Student: The target is Nodulation protein L from Pelagibaculum spongiae: MHSAVKKMLSGKNYNCLDEQLSQLRLQCQKKMQLFNLVDITDSAMVKQNMRELVPNMAKNALINQPFYCSYGIHLLIGEESFINFNCTILDNAWVTIGSRCMLGPNVQIYTAAHDLDSELRAQGIEKALPVTIEDDVWIGGGAIILPGVKIGKRSVIGAGAVITKDIPADSRAVGNPAQVILQK

The starting minibinder is: MSEDERSLLDNFEGYADAYFEEEDREEFREFIRELSEILDSPEGEKYSLSDVENLLPAAFSSL

Computed backbone of the complex, before any changes:
């Protein structure tokens, strides 16, 4: 395994300027451009370009254009899940979206963060932590999910919320930083 | 084993081929072989696609 890729996917410090990582992101950018610009009336090509960009999505999951991601290959999407317009998923670490999830437009999922120390940040030092969205989760439009967050099954995230911590199953979370509101 | 599960196993094996050194690559391939056998057995009916989606990244990242 190339050390930067292994470090990135393992939650270790890695250098985002690494040549192999840069080439993987470039490959993703090319596929992203093809998916976002494909003739929308050519449904077969839309589906093909979608799956080339996100090869680990279930056959009956859907992503609306435009869609943005850093690698694409570290994003897993379960059955019947839907990602609406203009979402961004930075899959430097694994992002796992379960089955029957609904992501509203302009949802942002981040797995990577630059180092808080400005010198290390200038050198390209990052850490990436996986994000997990369990089955049957609904994420309102404009929500932001921070690195390392797990959102438990059947939970609902309010539009525009900023999720800084894990959300238990069967919960509603709103606001910035988001607070859990229990439902009965 | 479902088509989506088989596709995931195939894709992750490819990632290991591309990203791992020989020793880690063989260890991951053995994990894939064992998981595939479980998923193709009657016991495999207990596992959902979501279970496989959680298992593969965790195993991959542990090496």
């Amino acid at each position: 395994m190339h050390s930067a890729v292994k470090k990135m996917l393992s939650g270790k410090n890695y250098n985002c300027l690494d040549e192999q990582l840069s080439q993987l992101r470039l490959q993703c950018q090319k596929k992203m451009q093809l998916f976002n610009l494909v003739d929308i009336t050519d449904s077969a090509m839309v589906k093909q370009n979608m799956r080339e960009l996100v090869p680990n999505m279930a056959k009956n999951a859907l992503i609306n254009q435009p869609f943005y991601c850093s690698y694409g290959i570290h994003l897993l999407i379960g059955e019947e899940s839907f990602i609406n317009f203009n979402c961004t998923i930075l899959d430097n670490a694994w992002v796992t979206i379960g089955s029957r999830c609904m992501l509203g437009p302009n949802v942002q999922i981040y797995t990577a963060a630059h180092d808080l120390d400005s010198e290390l940040r200038a050198q390209g030092i990052e850490k990436a932590l996986p994000v997990t969205i369990e089955d049957d989760v609904w994420i309102g439009g404009g929500a932001i999910i921070l690195p390392g967050v797990k959102i438990g099954k059947r939970s609902v995230i309010g539009a525009g919320a900023v999720i800084t911590k894990d959300i238990p199953a069967d919960s509603r979370a709103v606001g910035n930083p988001a607070q859990v509101i229990l439902q009965k | 084993m479902s088509e989506d599960e088989r596709s995931l196993l195939d894709n992750f094996e490819g990632y290991a081929d591309a990203y791992f050194e020989e020793e880690d690559r063989e260890e991951f391939r053995e994990f894939i072989r064992e998981l595939s056998e479980i998923l193709d057995s009657p016991e495999g009916e207990k596992y959902s696609l979501s279970d496989v989606e959680n298992l593969l990244p965790a195993a991959f990242s542990s090496l």

Nothing here has been made or measured; all structures and outcomes are predictions.

What do the binder mutations E3D, D4S and F12G do in the first trial?

Tutor: The design ranks far lower. At the start, binder E3 forms a salt bridge with target K59, D4 hydrogen-bonds to that lysine's backbone, and F12 rests against target L76 and W94. The variant cannot be placed reliably. Losing the aromatic ring is a plausible cause, but no mutation is isolated.

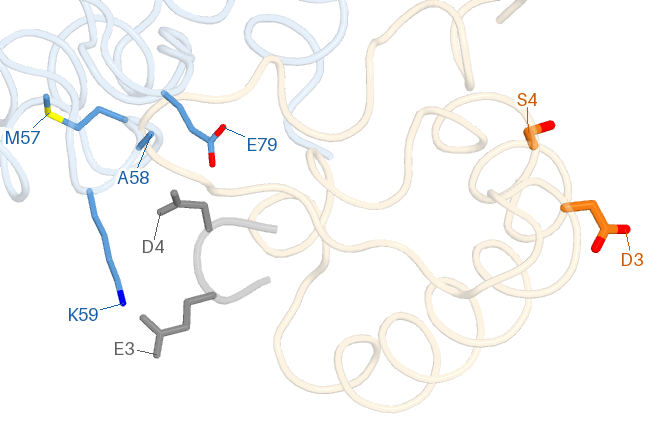
D4S and E3D overlaid on the earlier pose near target A58 and K59, with old side chains gray, new ones orange and target residues blue. Throughout, dashed lines are the polar contacts of just the one model drawn; some don't hold up in repeat predictions, and the text doesn't count them.

Student: What about L8F, Y19E and F60Y?

Tutor: A large predicted loss, again without a dependable pose. Originally, binder L8 meets target N56 and L76, Y19 meets V5 and L24, and F60 meets L9 and W94. These mostly nonpolar surfaces may tolerate charge or extra bulk poorly.

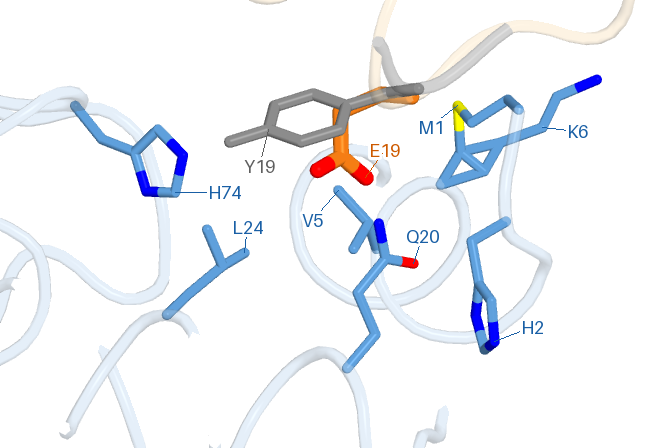
Y19E overlaid on the earlier pose, near target V5, L24 and H74.

Student: And R33E, S50T and E53M?

Tutor: This design ranks higher and becomes the baseline. In binder helix 4, M53 trades glutamate's hydrogen bond to the target G78 backbone for broader packing across L76, I77, G78 and T96, which probably suits a flexible, nonpolar chain. Binder T50 keeps the hydrogen bond to target D135 and adds one to S99. Position 33 makes no lasting contact.

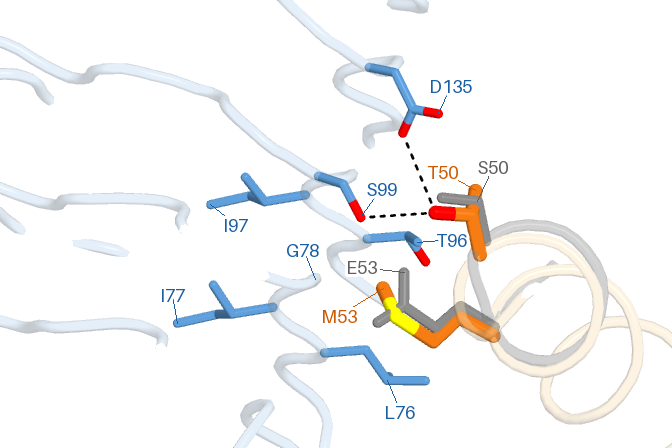
E53M and S50T with target L76, T96, S99 and D135.

Student: How do E3D, F20Y, M53G and N54G fare?

Tutor: Predicted affinity is far lower. Binder D3 still pairs with target K59, and Y20 still leans on target K6, but G53 gives up nearly all of methionine's packing. Adjacent glycines may also loosen the helix.

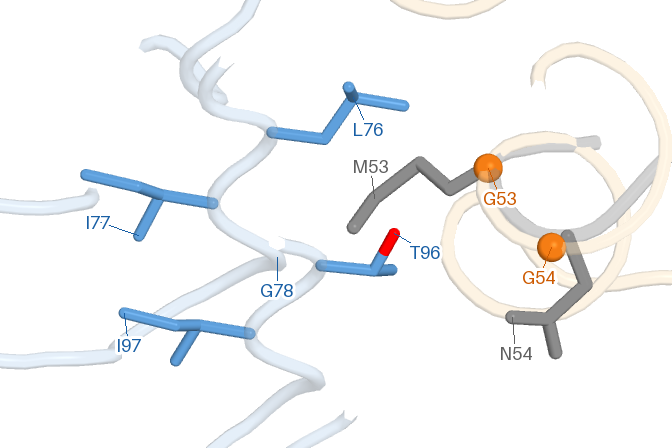
M53G and N54G with target L76, I77 and T96.

Student: What happens with N11L and E21I?

Tutor: They are predicted to be strongly deleterious. Binder N11, in helix 1, hydrogen-bonds to target N56 and the P55 backbone; leucine touches both, but its side chain cannot form such bonds. Position 21 only grazes target M1 either way, so the lost bonds are the likelier cause.

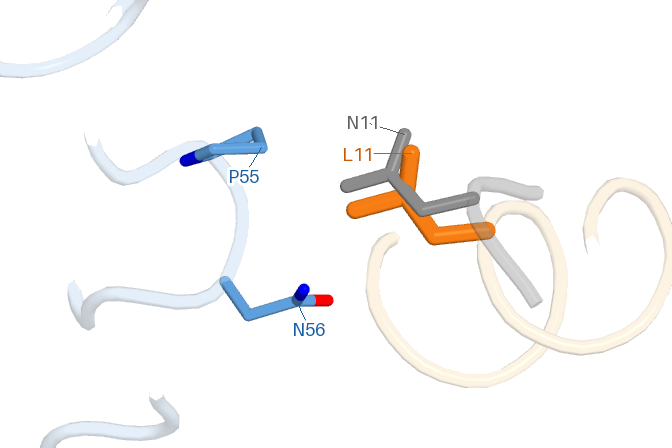
N11L with target P55 and N56.

Student: And D24V with F60W?

Tutor: The pair ranks lower. Valine removes binder D24's salt bridge to target K6, while W60 touches the same target L9 and W94 as phenylalanine. Binder E3's salt bridge and S61's hydrogen bond to target W94 also disappear, so lost polar contacts may explain it.

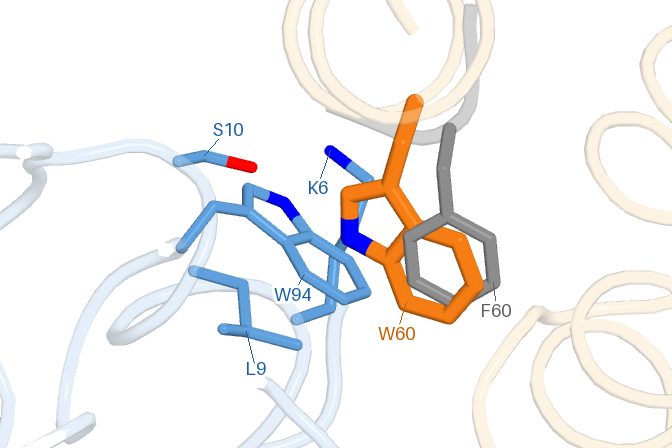
F60W with target K6, L9 and W94.

Student: What do L8G and S61D give?

Tutor: A large predicted loss. In the baseline, binder L8 lies against target N56, and S61 hydrogen-bonds to target W94 and the L9 backbone. The variant's placement is too uncertain to read contacts from, though glycine could both remove packing and destabilize helix 1.

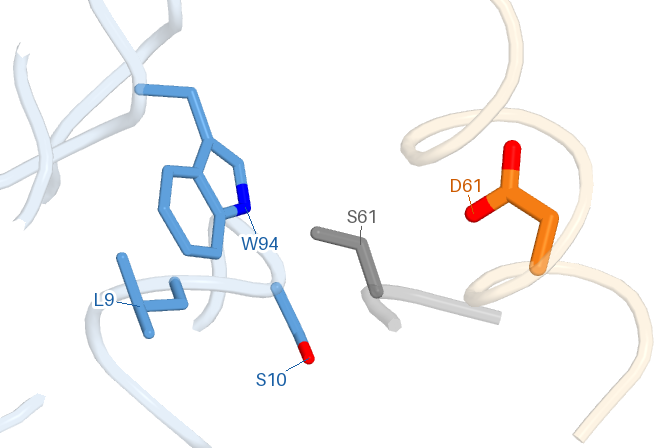
S61D overlaid on the earlier pose, near target L9, S10 and W94.

Student: What about E34R, N54H and S61D?

Tutor: This is expected to be a much weaker binder. Binder H54 reaches target T132 and K150, but D61 loses serine's hydrogen bonds and merely brushes target K12. Binder L49, T50 and P57 lose contacts too, suggesting that helix 4 shifts. Position 34 stays out of contact.

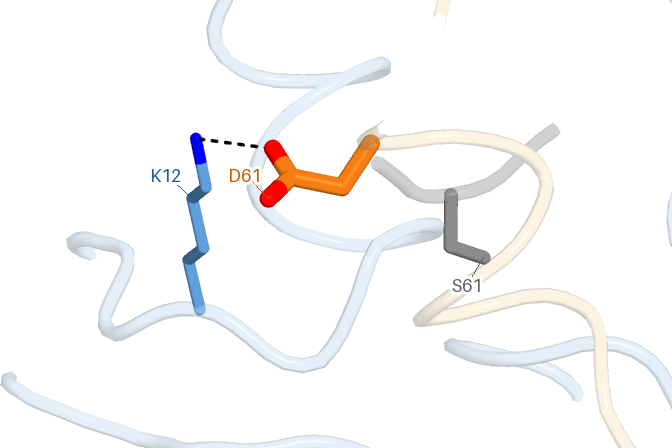
S61D near target K12, with the old binder overlaid on the new pose.

Student: And E30R, P57I, A58K and S61D?

Tutor: A predicted gain, and all four join the baseline. Like the proline before it, binder I57 meets target L76 and W94, but it may fit them better and make a more regular helix. D61 keeps a hydrogen bond to target W94, while R30 and K58 have no steady partners. The credit cannot be divided.

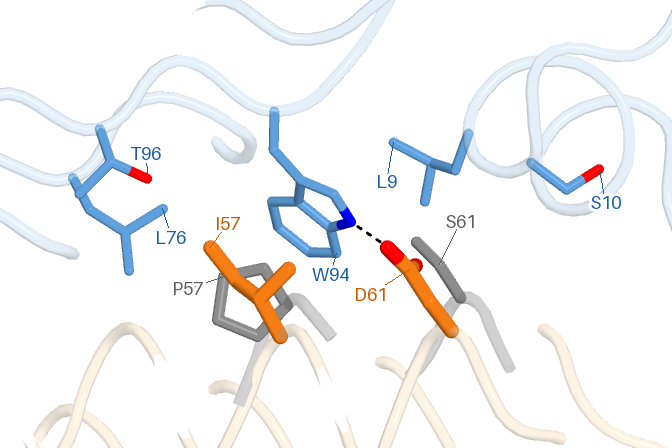
P57I and S61D with target L9, L76 and W94.

Student: How do D4W and T50K compare?

Tutor: They rank far lower. Binder W4 lies against target M57 and A58 but loses aspartate's hydrogen bond to the K59 backbone. Binder K50 exchanges the bond to target D135 for a salt bridge with E134. Short, polar side chains may fit these sites better.

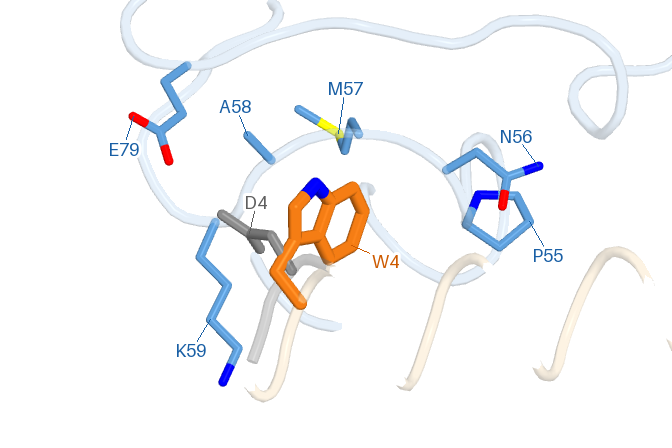
D4W with target M57, A58 and K59.

Student: What about E37A and D61N?

Tutor: They are predicted to be neutral, so the baseline stays. Binder position 37 is off the interface, and N61 preserves the hydrogen bond to target W94, suggesting that the negative charge is dispensable.

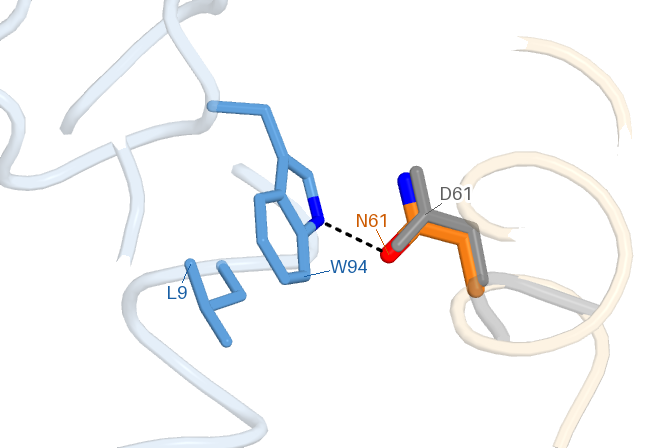
D61N with target L9 and W94.

Student: And Y19L, D24R and F60W?

Tutor: Predicted affinity is lower. Binder L19 still meets target V5, R24 finds no steady partner, and W60 touches target L9 as well as W94. Some contacts appear elsewhere, but binder N11 loses its hydrogen bond to target P55, and D61 its bond to W94. Both F60W trials rank lower, hinting that the larger ring disturbs its neighbors.

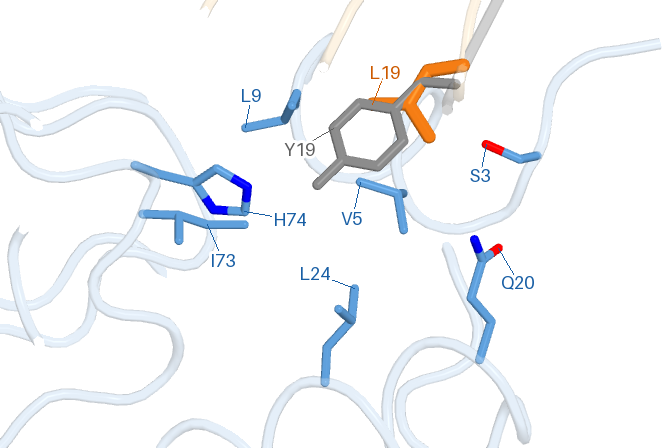
Y19L with target V5, L9, L24 and H74.

Student: What comes of E3D, D24F and F60H?

Tutor: The combination is predicted to be strongly deleterious. Binder D3 retains the salt bridge to target K59 but loses packing, position 24 still skims target H2, and H60 touches target K6 and W94. Histidine may be too polar here, though the contacts don't explain so large a drop.

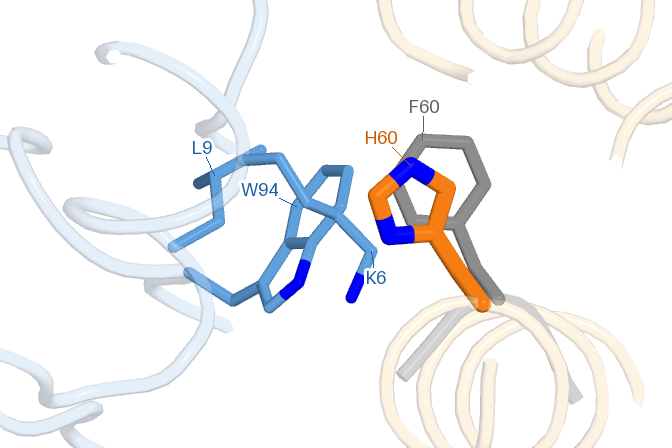
F60H with target K6, L9 and W94.

Student: And E21D with D61S?

Tutor: The ranking is about the same, and neither is kept. Binder position 21 remains at the fringe near target M1. S61 lacks the hydrogen bond to target W94, so that bond seems to matter little in this baseline.

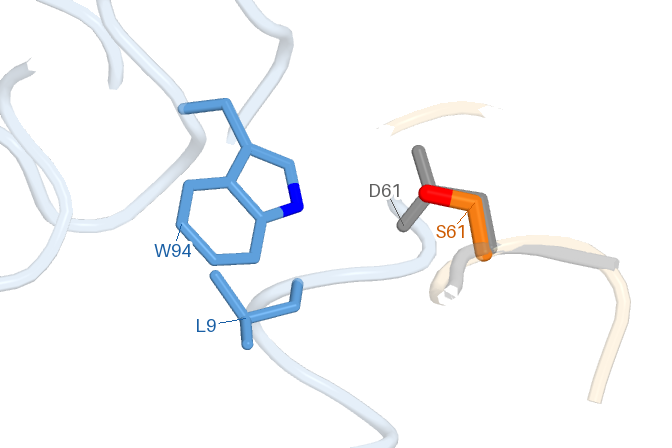
D61S with target L9 and W94.

Student: What about E21Q and L63I?

Tutor: Predicted affinity is essentially unchanged, so the baseline holds. Binder Q21 gains a hydrogen bond to the target M1 backbone, and I63's backbone bonds to target K6. Both sit in loops, where such bonds may do little more than replace bonds to water.

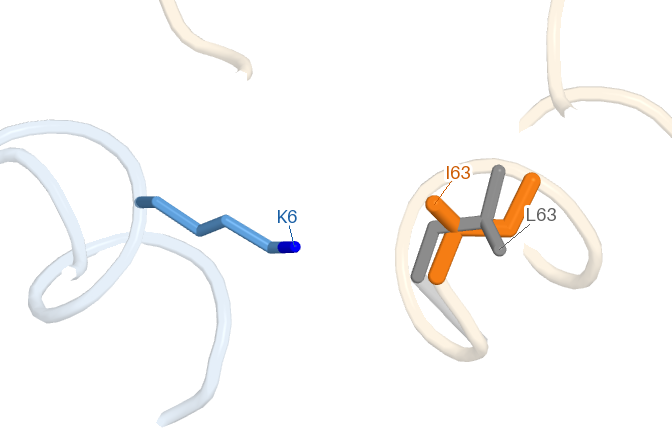
L63I with target K6.

Student: How do Y15L and N54H fare?

Tutor: Together they are predicted to be beneficial, and both are kept. Binder L15 gives up tyrosine's hydrogen bonds to target N56 and the I73 backbone, but nestles against both I73 and W94. Where binder N54 only grazed target T96, H54 rests on it and hydrogen-bonds to E134. Either could help, though N54H also appeared in a large predicted loss, so context may matter.

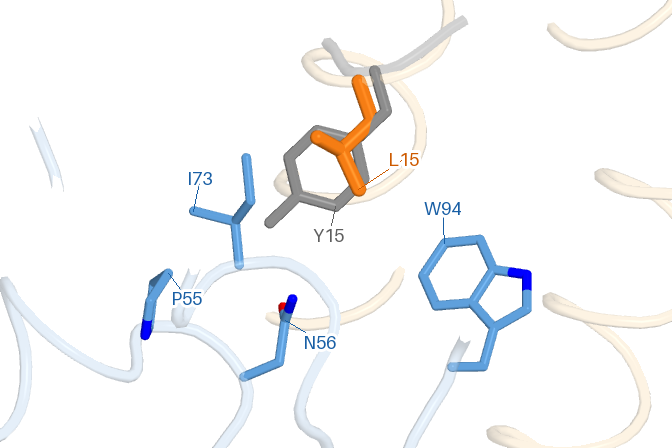
Y15L with target N56, I73 and W94.

Student: Which design is best overall?

Tutor: That last one, which ranks far higher than the start. It carries Y15L, E30R, R33E, S50T, E53M, N54H, P57I, A58K and S61D: MSEDERSLLDNFEGLADAYFEEEDREEFRRFIEELSEILDSPEGEKYSLTDVMHLLIKAFDSL

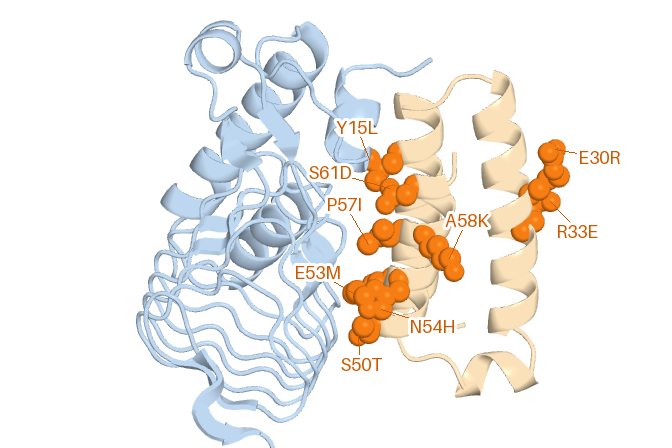
The final complex, with the target pale blue, the binder pale orange and side chains that differ from the start as orange spheres.

Student: What does this target want from a binder?

Tutor: The predictions favor nonpolar coverage of target I73, L76 and W94, supplied by binder F12, L15, M53, I57 and F60, with Y19 against target V5, L9 and L24. Around that core they favor well-placed polar groups: binder E3 and D4 at target K59, N11 at P55 and N56, T50 at D135, and H54 at E134. Binder positions 21, 61 and 63 appear tolerant of modest changes.

They disfavor glycine in the contacting helices, leucine at 11, replacing Y19 or F60, and bulky residues at 4 and 50. Since every trial combines mutations, each single-position preference remains an inference.